Scientist: The target is a peptidase M10 metallopeptidase domain-containing protein from Bacillales.

Target sequence: MKKIVLGLIVTTSLFTGINSVSAHNLPNAGSESKGWKYVGSHWPSTSTKYFEATTDTWESRFKSGASKFRSESGSKFSISEVSVGNTQNFIENYSSSSATWVARRTVYSVSNDHPARWRIQFNSAKSANSWTTVAAHEIGHVFGLDDLYEGYNNKKLMYGYDSGVRYMQSSDKAGFNYIY

Starting nanobody, numbered sequentially: EVQLVESGGGLVEAGGSLRLSCVASGLGSSNYLRAWFRQVPGQEREFVSHILWRGKSTYYADSVKGRFTISRDNAKNAMYLQMNELKPDDTAVYYCAAVRLPRGWSTSEEFYDFWGQGTQVTVSS

Here is the predicted structure of the unmutated complex.
Amino acid sequence: MKKIVLGLIVTTSLFTGINSVSAHNLPNAGSESKGWKYVGSHWPSTSTKYFEATTDTWESRFKSGASKFRSESGSKFSISEVSVGNTQNFIENYSSSSATWVARRTVYSVSNDHPARWRIQFNSAKSANSWTTVAAHEIGHVFGLDDLYEGYNNKKLMYGYDSGVRYMQSSDKAGFNYIY
Amino acid sequence: EVQLVESGGGLVEAGGSLRLSCVASGLGSSNYLRAWFRQVPGQEREFVSHILWRGKSTYYADSVKGRFTISRDNAKNAMYLQMNELKPDDTAVYYCAAVRLPRGWSTSEEFYDFWGQGTQVTVSS
């Protein structure tokens, strides 16, 4: 079973290194048994914009995942493509046969649990049972949910292994509603 | 080592057209934001346009929007600037520039890491 990846939280700026611990975050919210966990950062609102820095195939796969995510959330979230000059957020494809991940979300310049920007990478050297589900899962990281690994969570959108097509369950929604 | 080489500059009458080229080497497999800037002697470099090397998005300064078109040919590792309806105010040295995409984007010259040597465009009245 291939891992759908680690959300890496990286704080970067000209003079900023790794993300610092702060008293203003939502620490340790959620659990495997609750069926959702907080990843330690979340986009400041339920609406985000991105530019596309991929091939047509990966653009299509991401848009499919964004549509799935929006629909299953009851349109709580908005994920909109704009031109490169209008956001710092983007999606890209990356190729690494040695990596264990099929996709990952990175955030930058986190303050008060709010990143200044995010990116999602798709590993074009890997295969997945559903790239639509992978993309929706990574969007889940943008909006603050972490991976789940216990087998009883294996049908939830935020399950961290590739168990096939997964859906936003009531517990995933509970996590998003806690954050937003 | 990344190298950028511009060509296609010259003298043209107002209302005319020119096409600039920028051929790059040493970029490897990374995605880049590639840009055109221009400079009148004694002034800072002014942003003209940028294009994603992988992806469809472009962006233009207001002063050139609708008259200039940025494009690319990935097989030739070339970026182009088609300049139509040229005005005397478009007279400048034109530079191509690049920055690795994970850094983000900006219209400020200091954001870009790699630069060509420039090509002169002169628009006569």

Both the structures and the changes in binding are computed predictions, not measurements.

Is the L52M/S57F/W105Y candidate going to bind the target worse than the starting design?

Colleague: Yes, it is predicted to bind worse. Originally, the binder's L52 rests against target F51, A53 and V84, while its S57 and W105 both hydrogen-bond to the backbone of V84. The candidate has no reliable placement on the target, so I can't describe new contacts or single out a mutation. The starting design remains the reference.

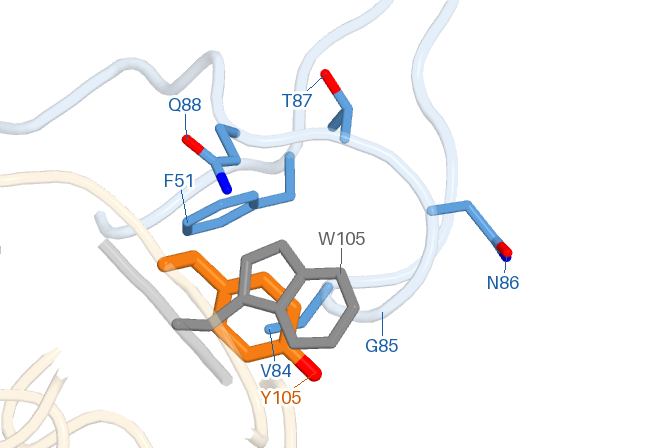
W105Y is shown near target F51, V84 and Q88, with the old side chain gray, the new one orange and target residues blue. These views use one predicted model apiece and draw its polar contacts as dashes; only those that persist from model to model count as bonds in the text.

Scientist: Is the binder worse than the reference after R103L?

Colleague: Yes, its predicted binding is weaker. R103, in the binder's CDR3 loop, only grazes target R117, yet with leucine there the modelled binding position becomes uncertain. So faint a contact doesn't explain the loss.

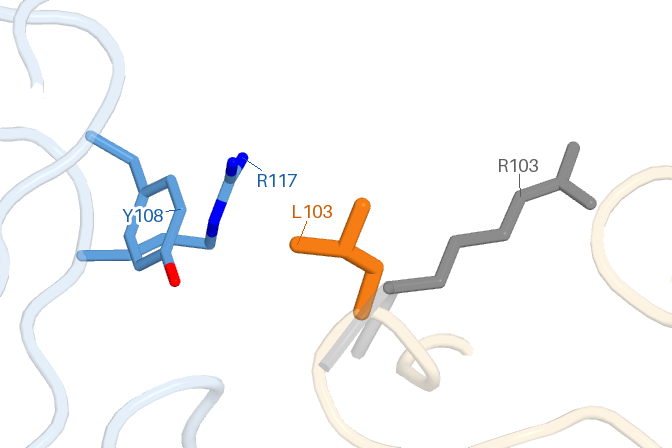
R103L is shown with target Y108 and R117.

Scientist: What's the likely effect of W105I?

Colleague: Likely a large gain in binding. The binder's tryptophan hydrogen-bonds to the backbone of target V84 and T87 and lies against V84, G85 and Q88. Isoleucine gives up those side-chain bonds and the G85 contact, but still touches V84 and Q88, keeps a backbone hydrogen bond to Q88, and now meets F51. I infer that a compact, branched hydrophobic group fits between F51 and V84 better than the broad ring. This becomes the reference.

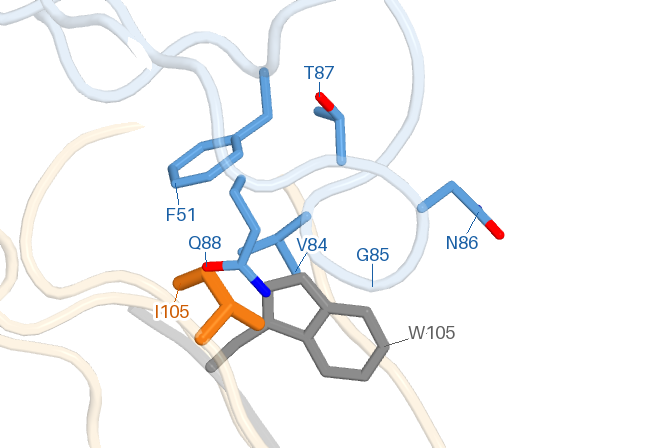
W105I is shown with target F51 and the V84 to Q88 stretch.

Scientist: How would you rate L52M/G55L/K56T for affinity: positive, negative or null?

Colleague: Strongly negative, most likely. In the reference's CDR2 loop, L52 covers target F51, A53 and V84, G55 makes a backbone-to-backbone hydrogen bond with target T54, and K56 forms a salt bridge with target D56. The candidate cannot be placed with confidence. Replacing glycine may strain the loop, and threonine cannot make a salt bridge, but these effects aren't separable. The reference stands.

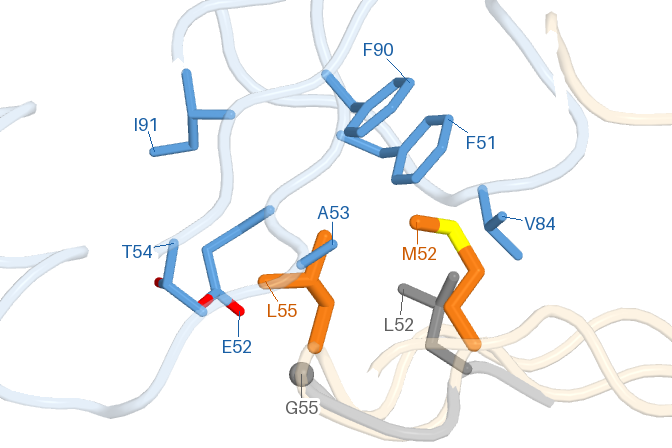
L52M and G55L are laid onto the earlier design's pose, near target F51, A53, T54 and V84.

Scientist: Is binding worse or better with H50Y?

Colleague: Neither; predicted binding is about unchanged. The binder's CDR2 histidine only brushes target V84 and G85, whereas tyrosine settles against V84. Meanwhile, binder R54 loses its hydrogen bond to the backbone of target N93. The changes may offset each other, and the mutation isn't kept here.

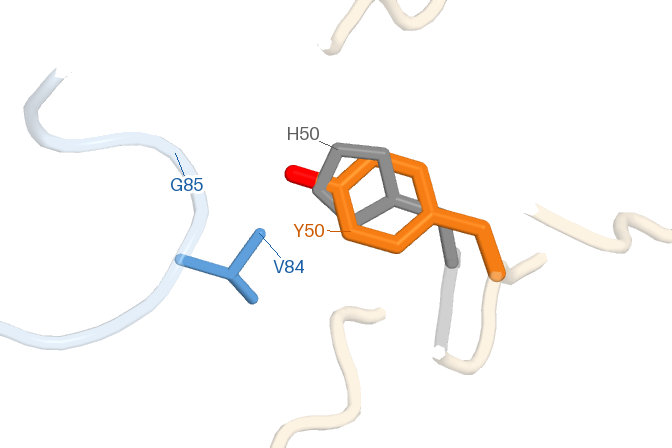
H50Y is shown beside target V84 and G85.

Scientist: Does S29D/H50Y/R103S make the binder stick better?

Colleague: Yes, it improves predicted binding. Binder position 29, in CDR1, has no lasting target contact as either serine or aspartate. Y50 again leans on target V84. At binder position 103, arginine's backbone hydrogen-bonds to target R117 in the current reference, while serine only skims it. Removing a positive charge near R117 might help, but leucine did that too and fared worse, albeit before W105I. Since H50Y alone is neutral, the credit stays with the combination, which becomes the reference.

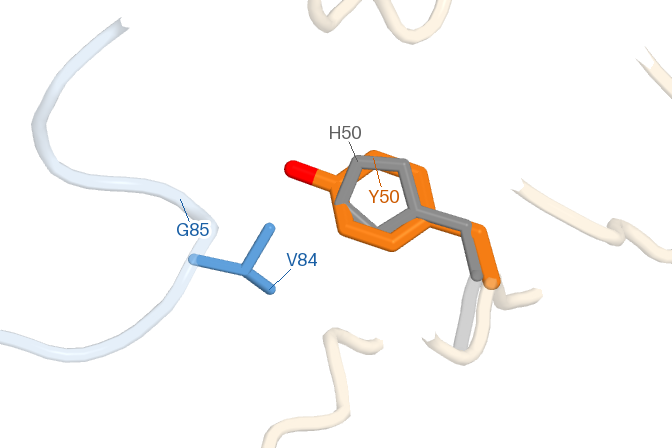
H50Y, one of this candidate's mutations, is shown with target V84 and G85.

Scientist: Is the K56R candidate going to bind worse?

Colleague: No, about equally, by the prediction. In this reference the binder's lysine hardly reaches target E52, while arginine forms a salt bridge with target E59. A positive group suits that acidic patch, but an exposed ion pair competes with water, which may be why it adds little. K56 stays.

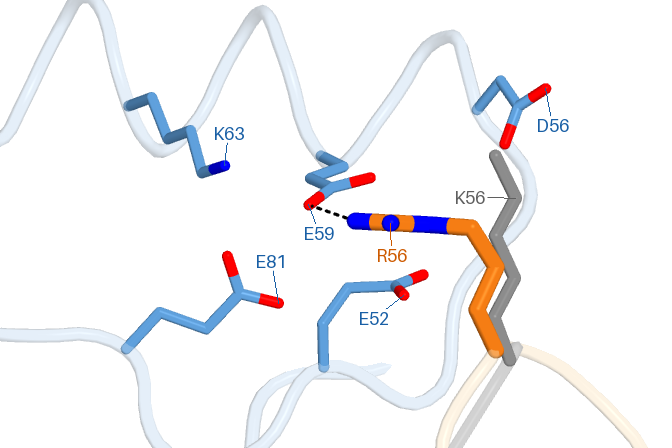
K56R is shown among target E52, D56, E59, K63 and E81.

Scientist: Is the binder worse than the reference after L101G/S103G/G104L?

Colleague: Yes, it is expected to bind much worse. The binder's L101 sits against the aromatic rings of target F51 and F90, while its S103 and G104 lie in light contact with target R117, G104 also with Q88. No dependable binding position emerges for the candidate. Losing leucine's hydrophobic surface is a plausible cause, though moving the glycines could also reshape CDR3. None of these mutations is kept.

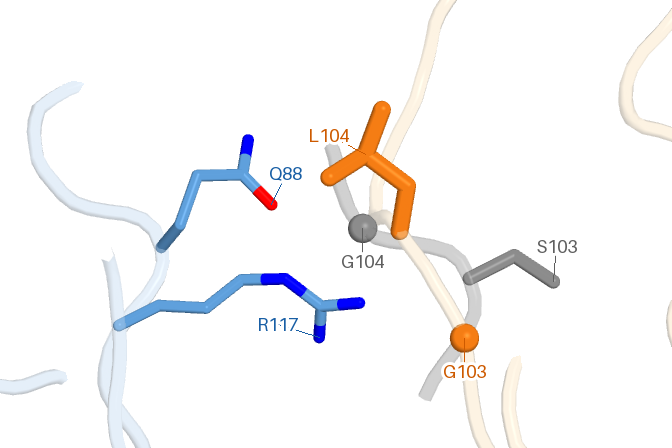
G104L and S103G are shown near target Q88 and R117.

Scientist: What's the likely effect of S106G?

Colleague: Likely a large loss in binding. Neither serine nor glycine at this CDR3 position touches the target consistently. Elsewhere, though, binder N31 loses its hydrogen bond to target E92, and binder R54 comes away from target A53. Glycine may loosen the loop next to I105 and shift how the nanobody sits, but that is an inference. S106 stays.

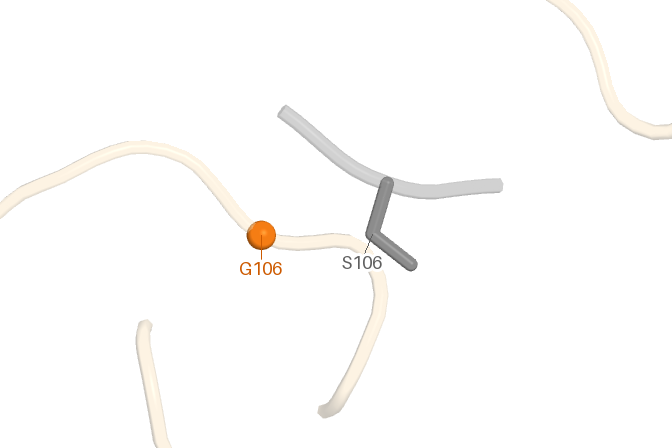
S106G is shown with no target residue close enough to be drawn.

Scientist: Would N31D/L101S/P102F be positive, negative or null for affinity?

Colleague: Very negative, most likely. The binder's N31 hydrogen-bonds to target E92 and the backbone of A53. Its L101 contacts target F51 and F90, and its P102 rests on target R119 while bonding through the backbone to R117. The candidate's placement is too uncertain to read. Aspartate could repel E92, and serine offers the aromatic rings little, but no single mutation can be blamed. The reference is unchanged.

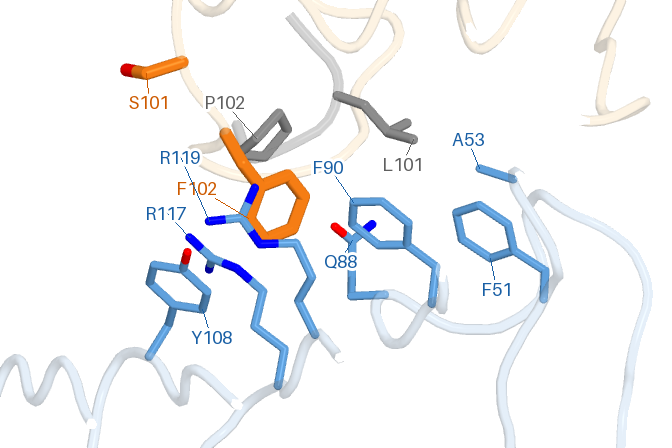
P102F and L101S are shown near target F51, F90, Y108, R117 and R119.

Scientist: Is binding worse or better with P102Q?

Colleague: Better, as modelled. The binder's proline merely lies against target R119, whereas glutamine hydrogen-bonds to it and preserves the backbone bond to target R117. A neutral amide can accept a hydrogen bond from arginine, which plausibly explains the gain. This is the new reference.

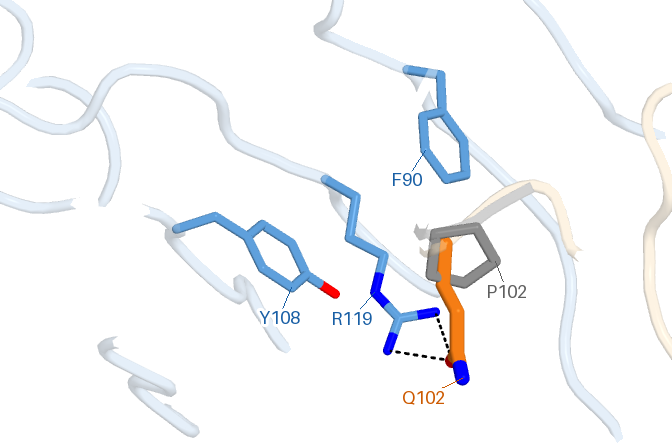
P102Q is shown with target F90, Y108 and R119.

Scientist: Does N31Y make the binder stick better?

Colleague: No, it makes predicted binding much worse. The binder's asparagine links target E92 and the backbone of A53 through hydrogen bonds. Tyrosine loses these, instead lying against target N93 and bonding to its backbone. The ring seems too long to serve the partners that the short amide reaches, so N31 stays.

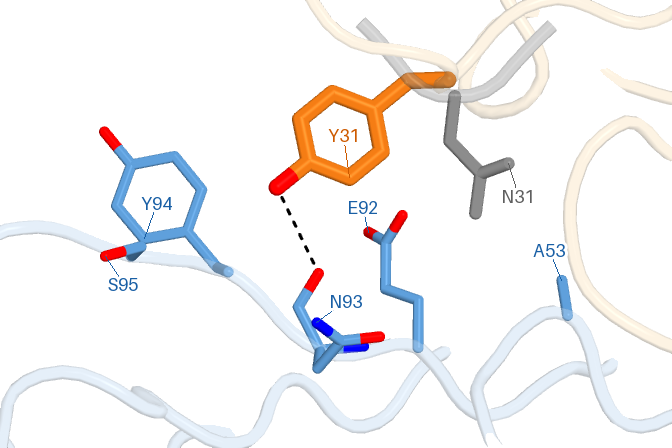
N31Y is shown with target A53 and the E92 to S95 stretch.

Scientist: Is the S57K candidate going to bind worse?

Colleague: Yes, the prediction is weaker binding. The binder's serine touches target V84 and hydrogen-bonds to its backbone. Lysine keeps the touch but trades the bond for a salt bridge with target E81. Binder L52 also gains contact with target A53, while binder I105 stops packing against target Q88. The short hydrogen bond may seat the binder better than a flexible ion pair does. S57 stays.

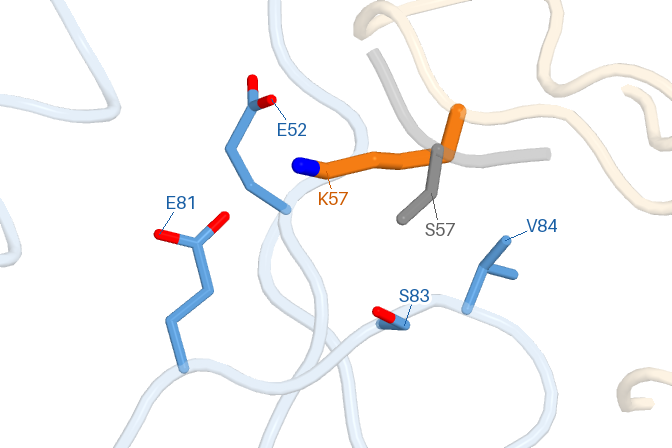
S57K is shown with target E52, E81, S83 and V84.

Scientist: Is the binder worse than the reference after N31T/Y50G/G104S?

Colleague: Yes, it is computed to bind far worse. The binder's T31 still bonds to target E92 but no longer to A53, G50 gives up tyrosine's contact with target V84, and S104, like glycine, just grazes target Q88 and R117. CDR3 contacts shift too: Q102 exchanges its bonds to target R117 and R119 for a backbone bond to R119, and I105 no longer packs against Q88. New contacts from binder L52 to target A53 and binder S103 to target Y108 apparently don't compensate. The cause can't be narrowed to one mutation, and the reference holds.

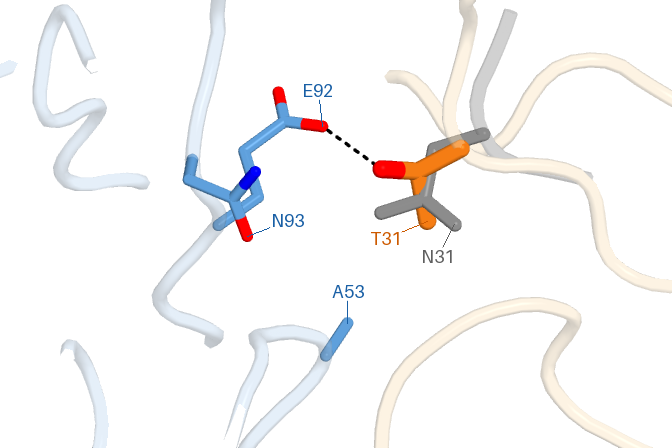
N31T is shown with target A53, E92 and N93.

Scientist: What's the likely effect of R54G/S57R/G104A?

Colleague: Likely a heavy loss in binding. The binder's R54 lies along target A53 and T54 and bonds to the backbone of N93, its S57 bonds to the backbone of target V84, and its G104 is at the fringe of target Q88 and R117. The candidate has no trustworthy placement. Removing R54's side chain and S57's hydroxyl could both matter, though only the combined outcome is known. The reference stays.

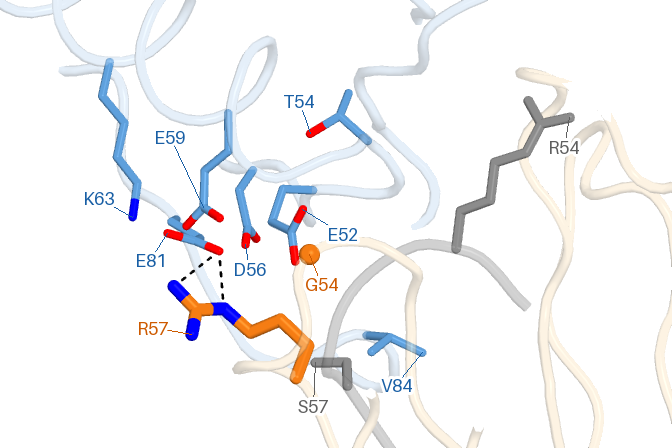
S57R and R54G are shown near target T54, V84 and the acidic E52, D56, E59 and E81.

Scientist: Which design comes out best overall?

Colleague: The one carrying S29D/H50Y/P102Q/R103S/W105I. It is predicted to bind far better than the start, with a confidently modelled interface.

Final sequence: EVQLVESGGGLVEAGGSLRLSCVASGLGDSNYLRAWFRQVPGQEREFVSYILWRGKSTYYADSVKGRFTISRDNAKNAMYLQMNELKPDDTAVYYCAAVRLQSGISTSEEFYDFWGQGTQVTVSS

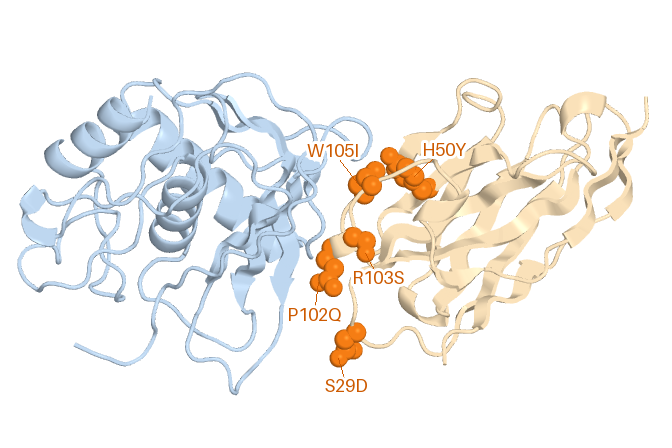
The final complex is shown with the target pale blue, the binder pale orange and side chains that differ from the start as orange spheres.

Scientist: What does this target want from a binder?

Colleague: The predictions favor hydrophobic cover for target F51, V84 and F90, supplied by binder L52, L101 and especially a compact isoleucine at 105, with Y50 alongside. Around that, they favor well-placed hydrogen bonds: a short amide at binder 31 for target A53 and E92, serine at 57 for the V84 backbone, and glutamine at 102 for R117 and R119. Binder R54 and G55 hold the target's A53, T54 and N93 edge, though neither is changed on its own.

They argue against a bulky ring at binder 31, leucine at 103 and glycine at 106, even though 106 makes no steady contact. Reaching for the target's acidic residues isn't favored either: a new salt bridge from binder 56 brings no predicted gain, and one from 57 comes with a predicted loss.